# Questions at the Desulfoferrodoxin Interface: What Favors a Nanobody Here?

What is the target? It is desulfoferrodoxin, an iron protein of the kind that helps microbes dispose of superoxide.

Target sequence: MQKLDLFKCDVCGNIIQTIIIGGGELVCCGQPMNRLEIKTKEDAMLEKHVPIFTKTEDGKDEIRVGEVLHPMKEEHHIVFIEAISEDKNNMQLKYLHSDEEPKMIFNKTSEKMIARELCNIHGLWEGEND

The binder is a nanobody, a single antibody domain that reaches its target through the CDR loops.

Starting binder sequence: QVQLQESGGGLVQAGGSLRLSCAASGRTFSRHAMGWFRQAPGKEREFVAAIRPGRAFTKYVDSVKGRFTISRDNSKNTVYLEMNSLKPEDTAVYYCGALRKDSITLTSDEAYAYWGQGTQVTVSS

In silico complex, binder last:
Amino acid sequence: MQKLDLFKCDVCGNIIQTIIIGGGELVCCGQPMNRLEIKTKEDAMLEKHVPIFTKTEDGKDEIRVGEVLHPMKEEHHIVFIEAISEDKNNMQLKYLHSDEEPKMIFNKTSEKMIARELCNIHGLWEGEND
Amino acid sequence: QVQLQESGGGLVQAGGSLRLSCAASGRTFSRHAMGWFRQAPGKEREFVAAIRPGRAFTKYVDSVKGRFTISRDNSKNTVYLEMNSLKPEDTAVYYCGALRKDSITLTSDEAYAYWGQGTQVTVSS
């Protein structure tokens, strides 16, 4: 268990993110919560799911999901995007609605940044800037 | 892997009741959220009801709330749909589905990895 890990209760569907690691077991609905794992092997989906660091037209830092923009429909969309500093001391999260583009303007807080996104169908995906 | 088989469909008069069953085989039934979907002729498959492994955690499409009840019996590897106050617009093939491990939504048919063959429900006026 690491800072900013995401956990899901398979009984009720709650998802939580760790903020401070105290060393205990996370329990929801009478059973251990399961850590969400980074998806790594959906070749047809990598182009739409791996978040990519880019610039807006006016030069602001932006994360987009993904190389090919992911669809944003009520039944299938990106729920949120996170921008995380390498040391995990800064995190920015944008909750997305299905009528928005899968994009997030963020403040660069370290040379190496990590982006994560959660798709309501295909789970948790991660990318990093070059 | 989960294999699913629906049963309990049939012809019923408007205002009547039916109880559908979905029998599952496979070692992981108790860990899957389960859903019922339906497809009328010429329409896309639509969400009806879902139940998480925690039996109290259910979801329904608005048009069936108060009339339909989803339940599950993990000891029998079976999910049920009790349908009351049936209407002609409830006429459809009803499908049982098991949720993908990594999906968080219950209401999209794309979220479901395994499907049964379907059972016909016909509600006459």

What does the site look like? It combines an oily patch (I15, V79, L118, C119), a loop at D10 to G13, charged K8, K39 and E75, and a stretch from N120 to G123 whose backbone is open to hydrogen bonding. In the starting design, CDR2 covers the D10 loop and CDR3 runs along N120 and I121.

How are changes judged? Every structure and every outcome here is computed by a model; nothing was measured in a laboratory. A change is carried forward only if it is predicted to beat the best design so far. Residues are numbered along each chain as shown.

## CDR3 beside K39, N120 and I121

**Trial 1.** In the starting design, the binder's T105 pairs backbone to backbone with the target's N120, and its side chain touches N120 and I121. Is the T105G variant predicted to be the better binder here?

Prediction: No, predicted worse, so the starting design remains the best design so far. The model finds no reliable position for G105. Glycine has no side chain to replace threonine's contacts, which may explain the loss.

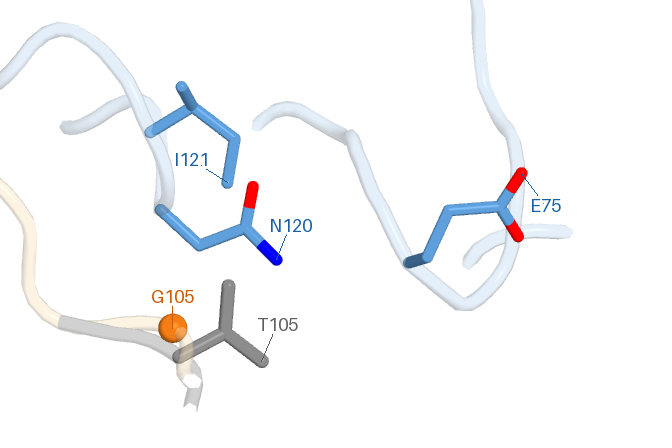
Close-up of T105G with the target's E75, N120 and I121; the old side chain is gray, the new one orange and the target's residues blue. Each close-up shows one of several predicted models, with close polar atoms joined by dashes; some don't hold up in repeat predictions, and the text doesn't count them.

**Trial 2.** The binder's D102 forms a salt bridge with the target's K39 and touches H122. If D102I is introduced, does binding go down?

Prediction: Yes, it drops, and the starting design stays in place. I102 is not placed reliably. Isoleucine carries no charge, so it cannot answer K39's positive charge, a likely reason for the result.

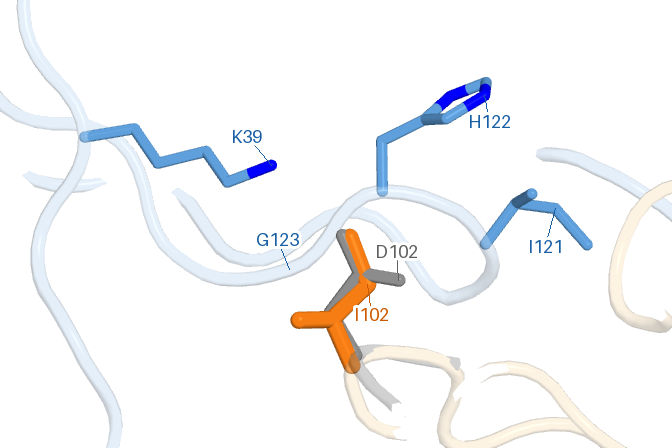
Close-up of D102I with the target's K39, I121, H122 and G123.

## CDR2 and CDR3 together

**Trial 3.** Three substitutions enter the starting design at once: F57W + T105G + A111G. F57 rests against the target's V11, C12 and C29; T105 has the N120 and I121 contacts described above; A111 only grazes I121. How does the set alter the interaction?

Prediction: The interaction is diminished, and nothing is carried forward. None of the three new residues settles into a dependable position, so the contacts do not show which substitution is responsible.

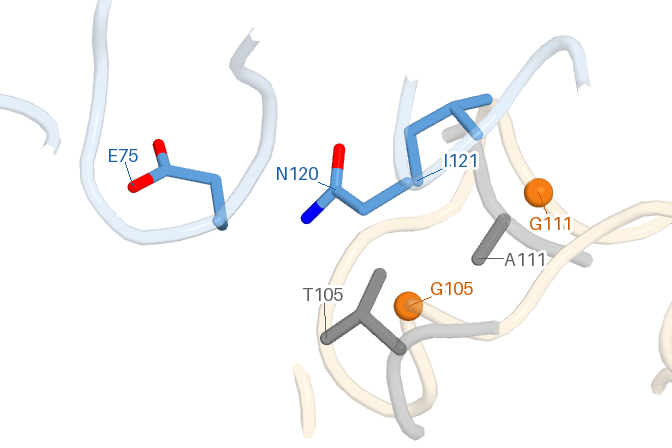
Close-up of T105G and A111G with the target's E75, N120 and I121.

**Trial 4.** The starting design now receives P53Y + T105G + T107S. P53 touches the target's D10, T105 is as before, and T107 has no lasting contact. Is this variant predicted to be the better binder?

Prediction: Yes, predicted better, and all three substitutions enter the best design so far. Y53 touches V11, G105 keeps its backbone pairing with N120, and S107 just grazes E75. Nearby, the binder's R31 gains D10 and Q31, and G54 pairs its backbone with V11, while R52 loses its contact with V11 and its bond to C12's backbone. Since T105G alone is predicted worse, the gain seems to depend on its companions, though the trial cannot say which.

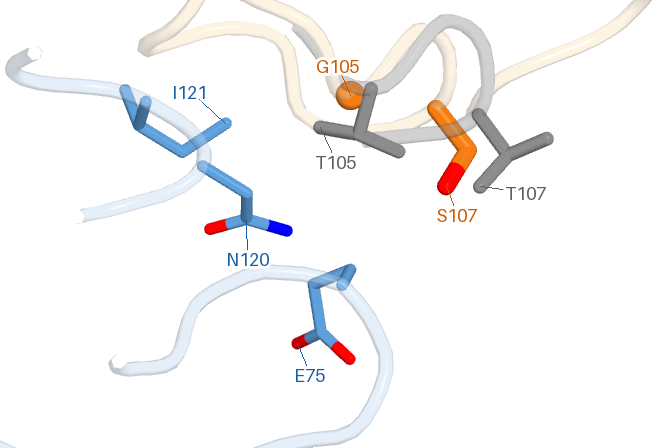
Close-up of T105G and T107S with the target's E75, N120 and I121.

## CDR2 against D10, V11 and C12

**Trial 5.** The binder's Y53 now lies against the target's V11. If Y53V is introduced, does binding go down?

Prediction: Yes, it drops, and by a large margin; Y53 stays. V53 touches both D10 and V11, yet R31 loses D10 and Q31, and K101 loses its salt bridge with D10. Valine is smaller and has no aromatic ring, which may leave this edge less well supported.

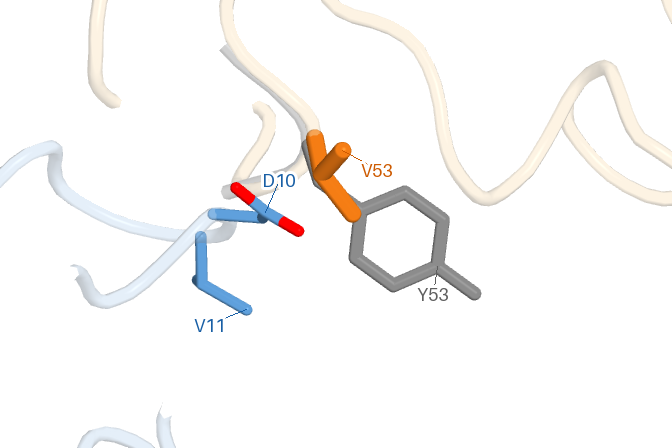
Close-up of Y53V with the target's D10 and V11.

**Trial 6.** The binder's F57 sits against the target's V11 and C12. How does F57V alter the interaction?

Prediction: The interaction is greatly diminished, and F57 is kept. V57 has only a slight contact with V11. Its smaller side chain probably covers too little of this oily spot.

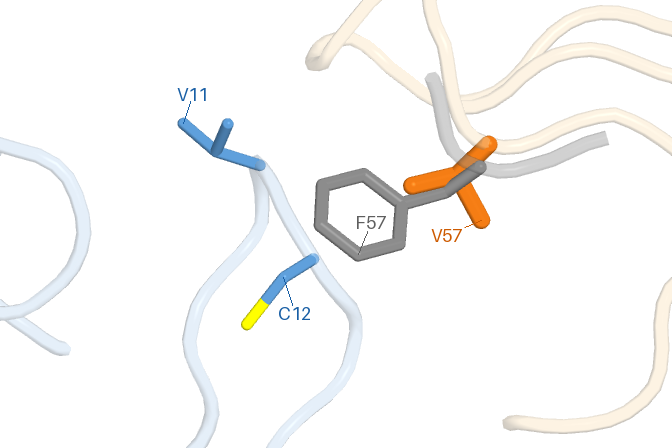
Close-up of F57V with the target's V11 and C12.

## CDR3 against I15, L118 and I121

**Trial 7.** The binder's A111 touches the target's I121. Is the A111G variant, tested alone this time, predicted to be the better binder?

Prediction: Yes, predicted better, and A111G joins the best design so far. G111 touches I121 only lightly, but the side chain of the binder's R100 gains a hydrogen bond to I121's backbone. That new bond may outweigh the lost contact.

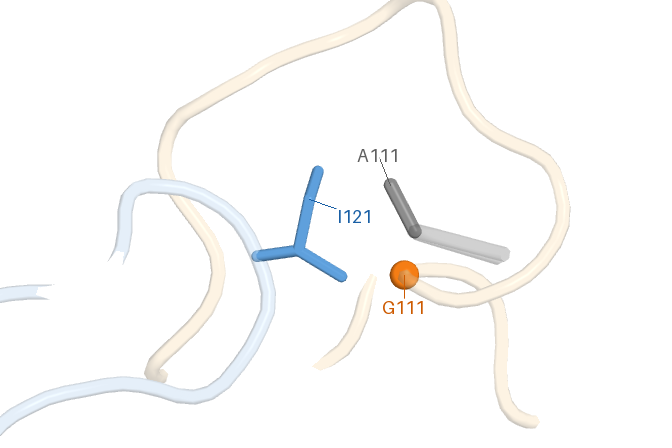
Close-up of A111G with the target's I121.

**Trial 8.** The next set is Y53N + I104L + S108I. Y53 pairs its backbone with the target's D10 and touches V11; I104 touches K8, I15, L118 and N120 and pairs its backbone with N120; S108 touches I121. If all three are introduced, does binding go down?

Prediction: Yes, it drops steeply, and none is carried forward. The model places none of the new residues reliably. Asparagine lacks tyrosine's aromatic ring, which may contribute, but the three effects cannot be separated.

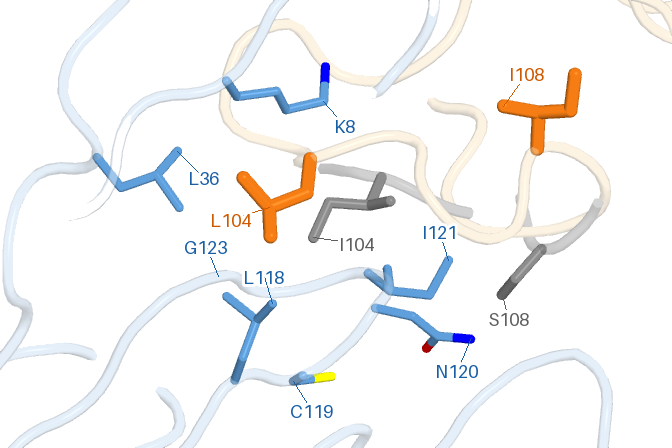
Close-up of I104L and S108I with the target's K8, L36, L118, C119, N120, I121 and G123.

**Trial 9.** I104 still has the contacts just described. How does I104F alone alter the interaction?

Prediction: The interaction is enhanced, and F104 enters the best design so far. It touches I15, V79, L118, C119 and N120 and keeps the backbone pairing with N120. Contact with K8 is given up, including a backbone hydrogen bond from the binder's K101. The larger aromatic side chain likely fills more of the oily patch.

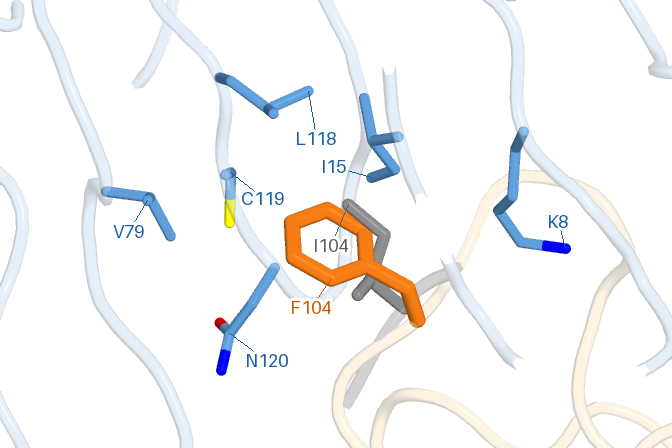
Close-up of I104F with the target's K8, I15, V79, L118, C119 and N120.

**Trial 10.** The side chain of the binder's S103 hydrogen-bonds to the backbone of the target's N120 and I121, and it also touches I121. Is the S103L variant predicted to be the better binder?

Prediction: No, predicted far worse, and S103 stays. L103 has no dependable position. Leucine's side chain cannot form hydrogen bonds, so the loss of both probably matters.

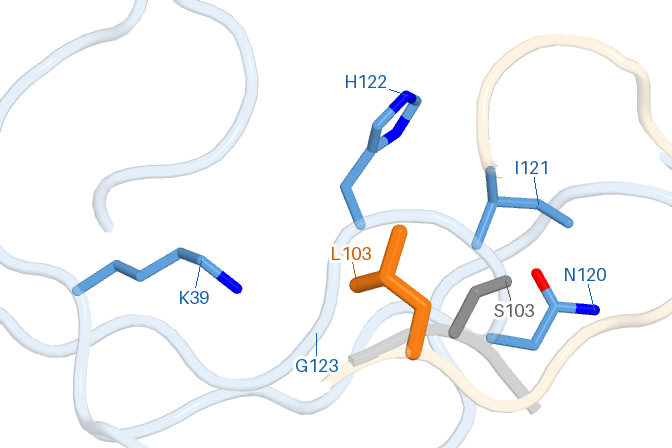
Close-up of S103L with the target's K39, N120, I121, H122 and G123.

## Polar and charged contacts near D10 and I121

**Trial 11.** Y53 pairs its backbone with the target's D10 and touches V11. If Y53F is introduced, does binding go down?

Prediction: Yes, it drops, and Y53 is retained. F53 still touches V11, but the backbone pairing with D10 is gone. Only a hydroxyl group separates the two side chains, so tyrosine's polarity may help here.

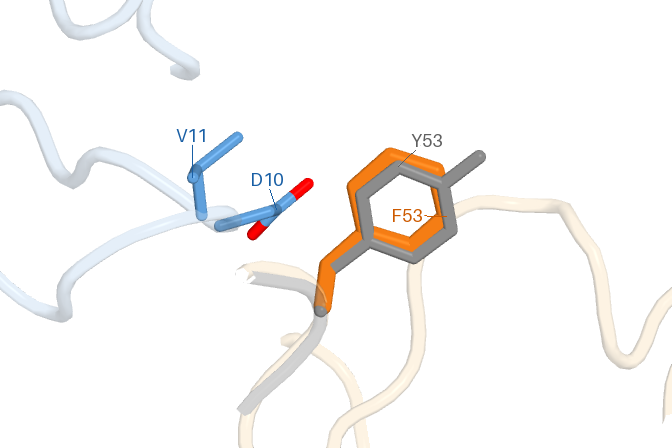
Close-up of Y53F with the target's D10 and V11.

**Trial 12.** Three neighbors change together: R100H + K101E + S103N. R100's side chain bonds to the backbone of the target's I121, K101 forms a salt bridge with D10, and S103 bonds to the backbone of N120 and I121. How does the set alter the interaction?

Prediction: The interaction is greatly diminished, and the set is dropped. H100 has no lasting contact, E101 bonds through its own backbone to K8, and N103 keeps only the bond to I121's backbone while touching I121 and H122. The binder's D102 also loses its salt bridge with K39. Swapping K101 for an acid replaces attraction to D10 with likely repulsion, though its share of the loss is unknown.

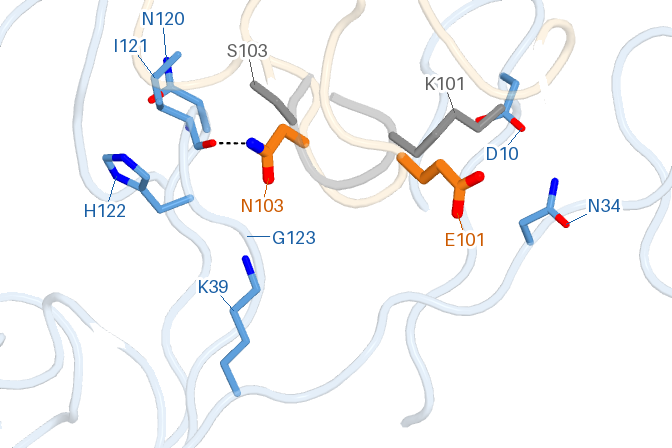
Close-up of S103N and K101E with the target's D10, N34, K39, N120, I121, H122 and G123.

**Trial 13.** The set is R52Q + F104W + G105A. R52 touches the target's C12 and G13, F104 fills the oily patch, and G105 pairs its backbone with N120. Is this variant predicted to be the better binder?

Prediction: No, predicted far worse, and the best design so far is unchanged. No new residue is placed reliably, so the contacts do not explain which change does the harm.

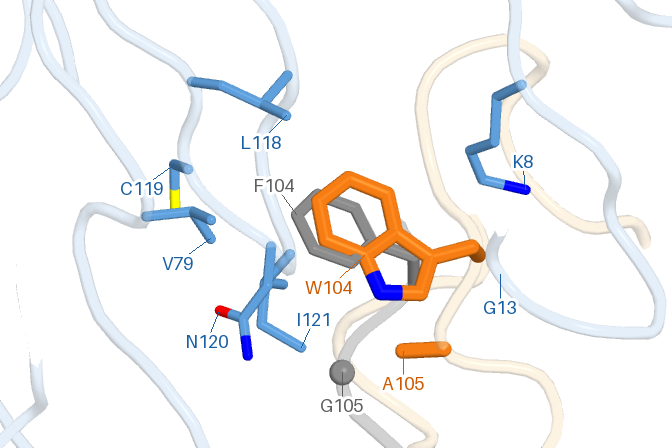
Close-up of F104W and G105A with the target's K8, G13, V79, L118, C119, N120 and I121.

**Trial 14.** R100's side chain bonds to the backbone of the target's I121. If R100D is introduced, does binding go down?

Prediction: Yes, it drops, and R100 stays. D100 makes no lasting contact, and the binder's R31, Y53 and K101 all lose their links to D10. Aspartate is shorter and oppositely charged, so it is a poor stand-in for arginine, which may account for the result.

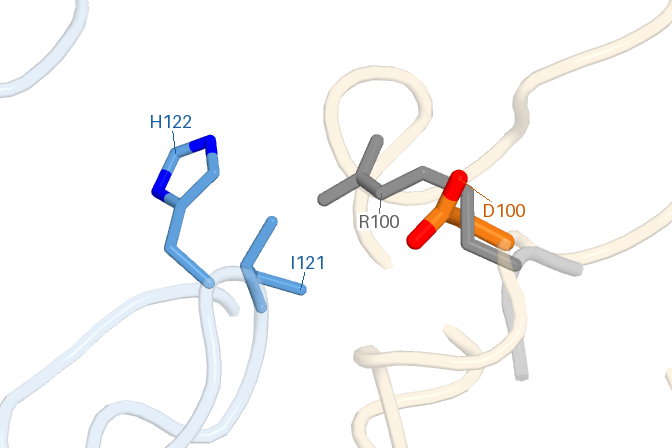
Close-up of R100D with the target's I121 and H122.

## CDR2 and the outer contacts of CDR3

**Trial 15.** The set is Y53P + F57N + D102N. Y53 pairs with the target's D10 and touches V11, F57 covers V11 and C12, and D102 holds K39 in a salt bridge. How does the set alter the interaction?

Prediction: The interaction is greatly diminished, and nothing is carried forward. All three new residues lack a reliable position. Asparagine at 102 is uncharged and cannot form the salt bridge, a plausible part of a loss that the trial does not divide.

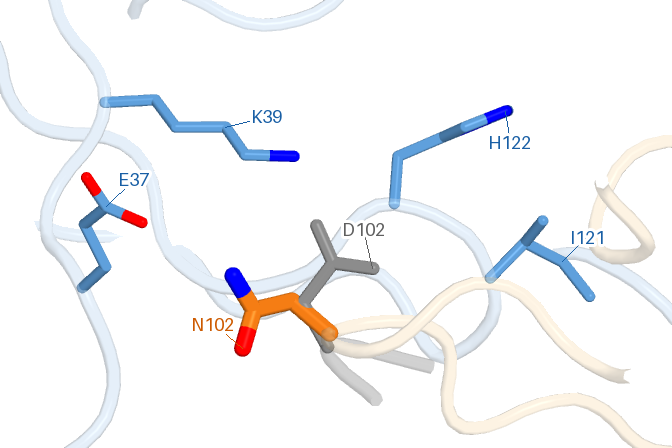
Close-up of D102N with the target's E37, K39, I121 and H122.

**Trial 16.** The binder's G54 pairs its backbone with the target's V11. Is the G54H variant predicted to be the better binder?

Prediction: No, predicted far worse, and G54 remains. H54 keeps the pairing and adds side-chain contact with V11, but R31 and Y53 lose D10, and F57 loses V11. Histidine's added bulk may disturb these neighbors.

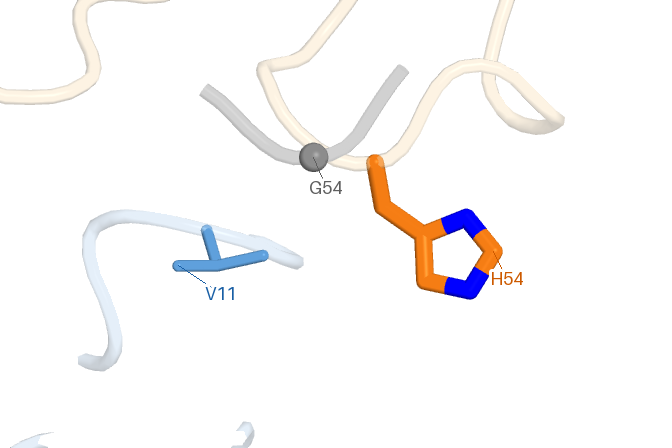
Close-up of G54H with the target's V11.

**Trial 17.** F57 covers the target's V11 and C12. If F57M is introduced, does binding go down?

Prediction: Yes, it drops sharply, and F57 is kept. M57 has no dependable position. Methionine is oily but not aromatic, which suggests that the ring matters.

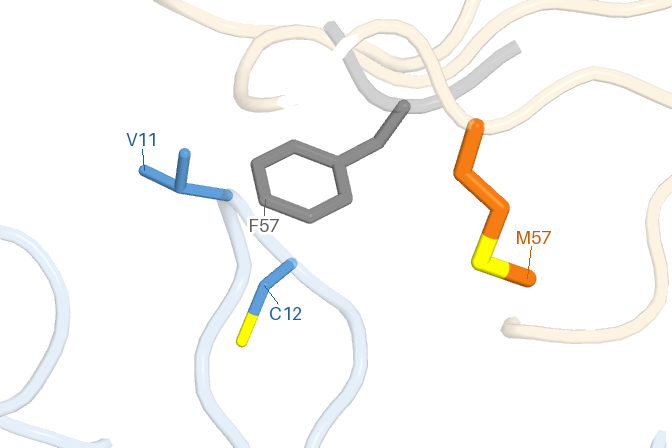
Close-up of F57M with the target's V11 and C12.

**Trial 18.** The set is R52D + R100Y + E110Y. R52 touches the target's C12 and G13, R100 bonds to I121's backbone, and E110 hydrogen-bonds to H76. How does the set alter the interaction?

Prediction: The interaction is greatly diminished, and the set is rejected. None of the new residues is placed reliably. Tyrosine at 110 lacks glutamate's charge, which may weaken the link to H76, but the contacts cannot assign the blame.

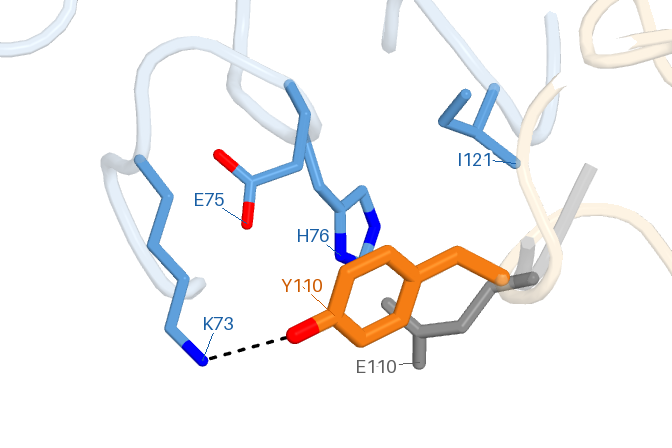
Close-up of E110Y with the target's K73, E75, H76 and I121.

## The whole interface

Which design comes out on top? It is the one reached in trial 9, carrying P53Y + I104F + T105G + T107S + A111G. It is predicted to be far better than the starting design, though whether it really binds is unknown.

Final binder sequence: QVQLQESGGGLVQAGGSLRLSCAASGRTFSRHAMGWFRQAPGKEREFVAAIRYGRAFTKYVDSVKGRFTISRDNSKNTVYLEMNSLKPEDTAVYYCGALRKDSFGLSSDEGYAYWGQGTQVTVSS

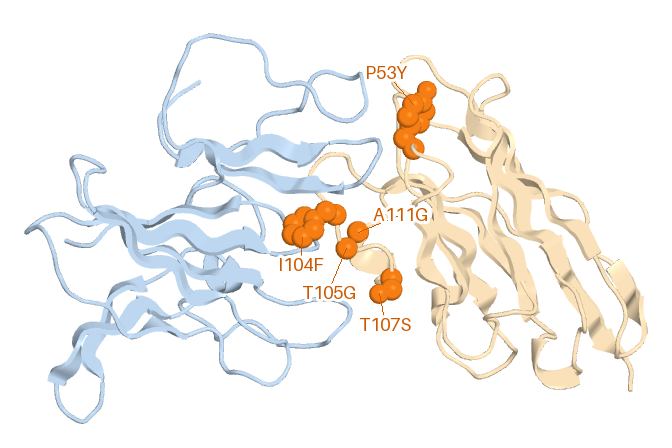
The whole final complex, with the target pale blue, the binder pale orange and the side chains that differ from the start shown as orange spheres.

What does this target want from a binder? At the oily patch, the predictions favor phenylalanine at 104; leucine and tryptophan appear only in losing sets, so their own effects are unclear. Against V11 and C12 they favor phenylalanine at 57, with valine and methionine both far worse. Beside D10 and V11 they favor tyrosine at 53 over phenylalanine or valine, and glycine at 54 over histidine.

Along N120 and I121, the predictions favor a small polar serine at 103 rather than leucine, and arginine at 100 rather than aspartate. An acid at 102 suits K39, where isoleucine does worse. Glycine at 111 helps alone in the improved design, while glycine at 105 helps only in company.

What should be avoided? Chiefly, shrinking the aromatic residues of CDR2, adding bulk at G54, and giving up charged or hydrogen-bonding partners. K101 opposite D10, R52 near C12 and E110 near H76 look worth keeping, but they were changed only within sets, so that advice is more tentative.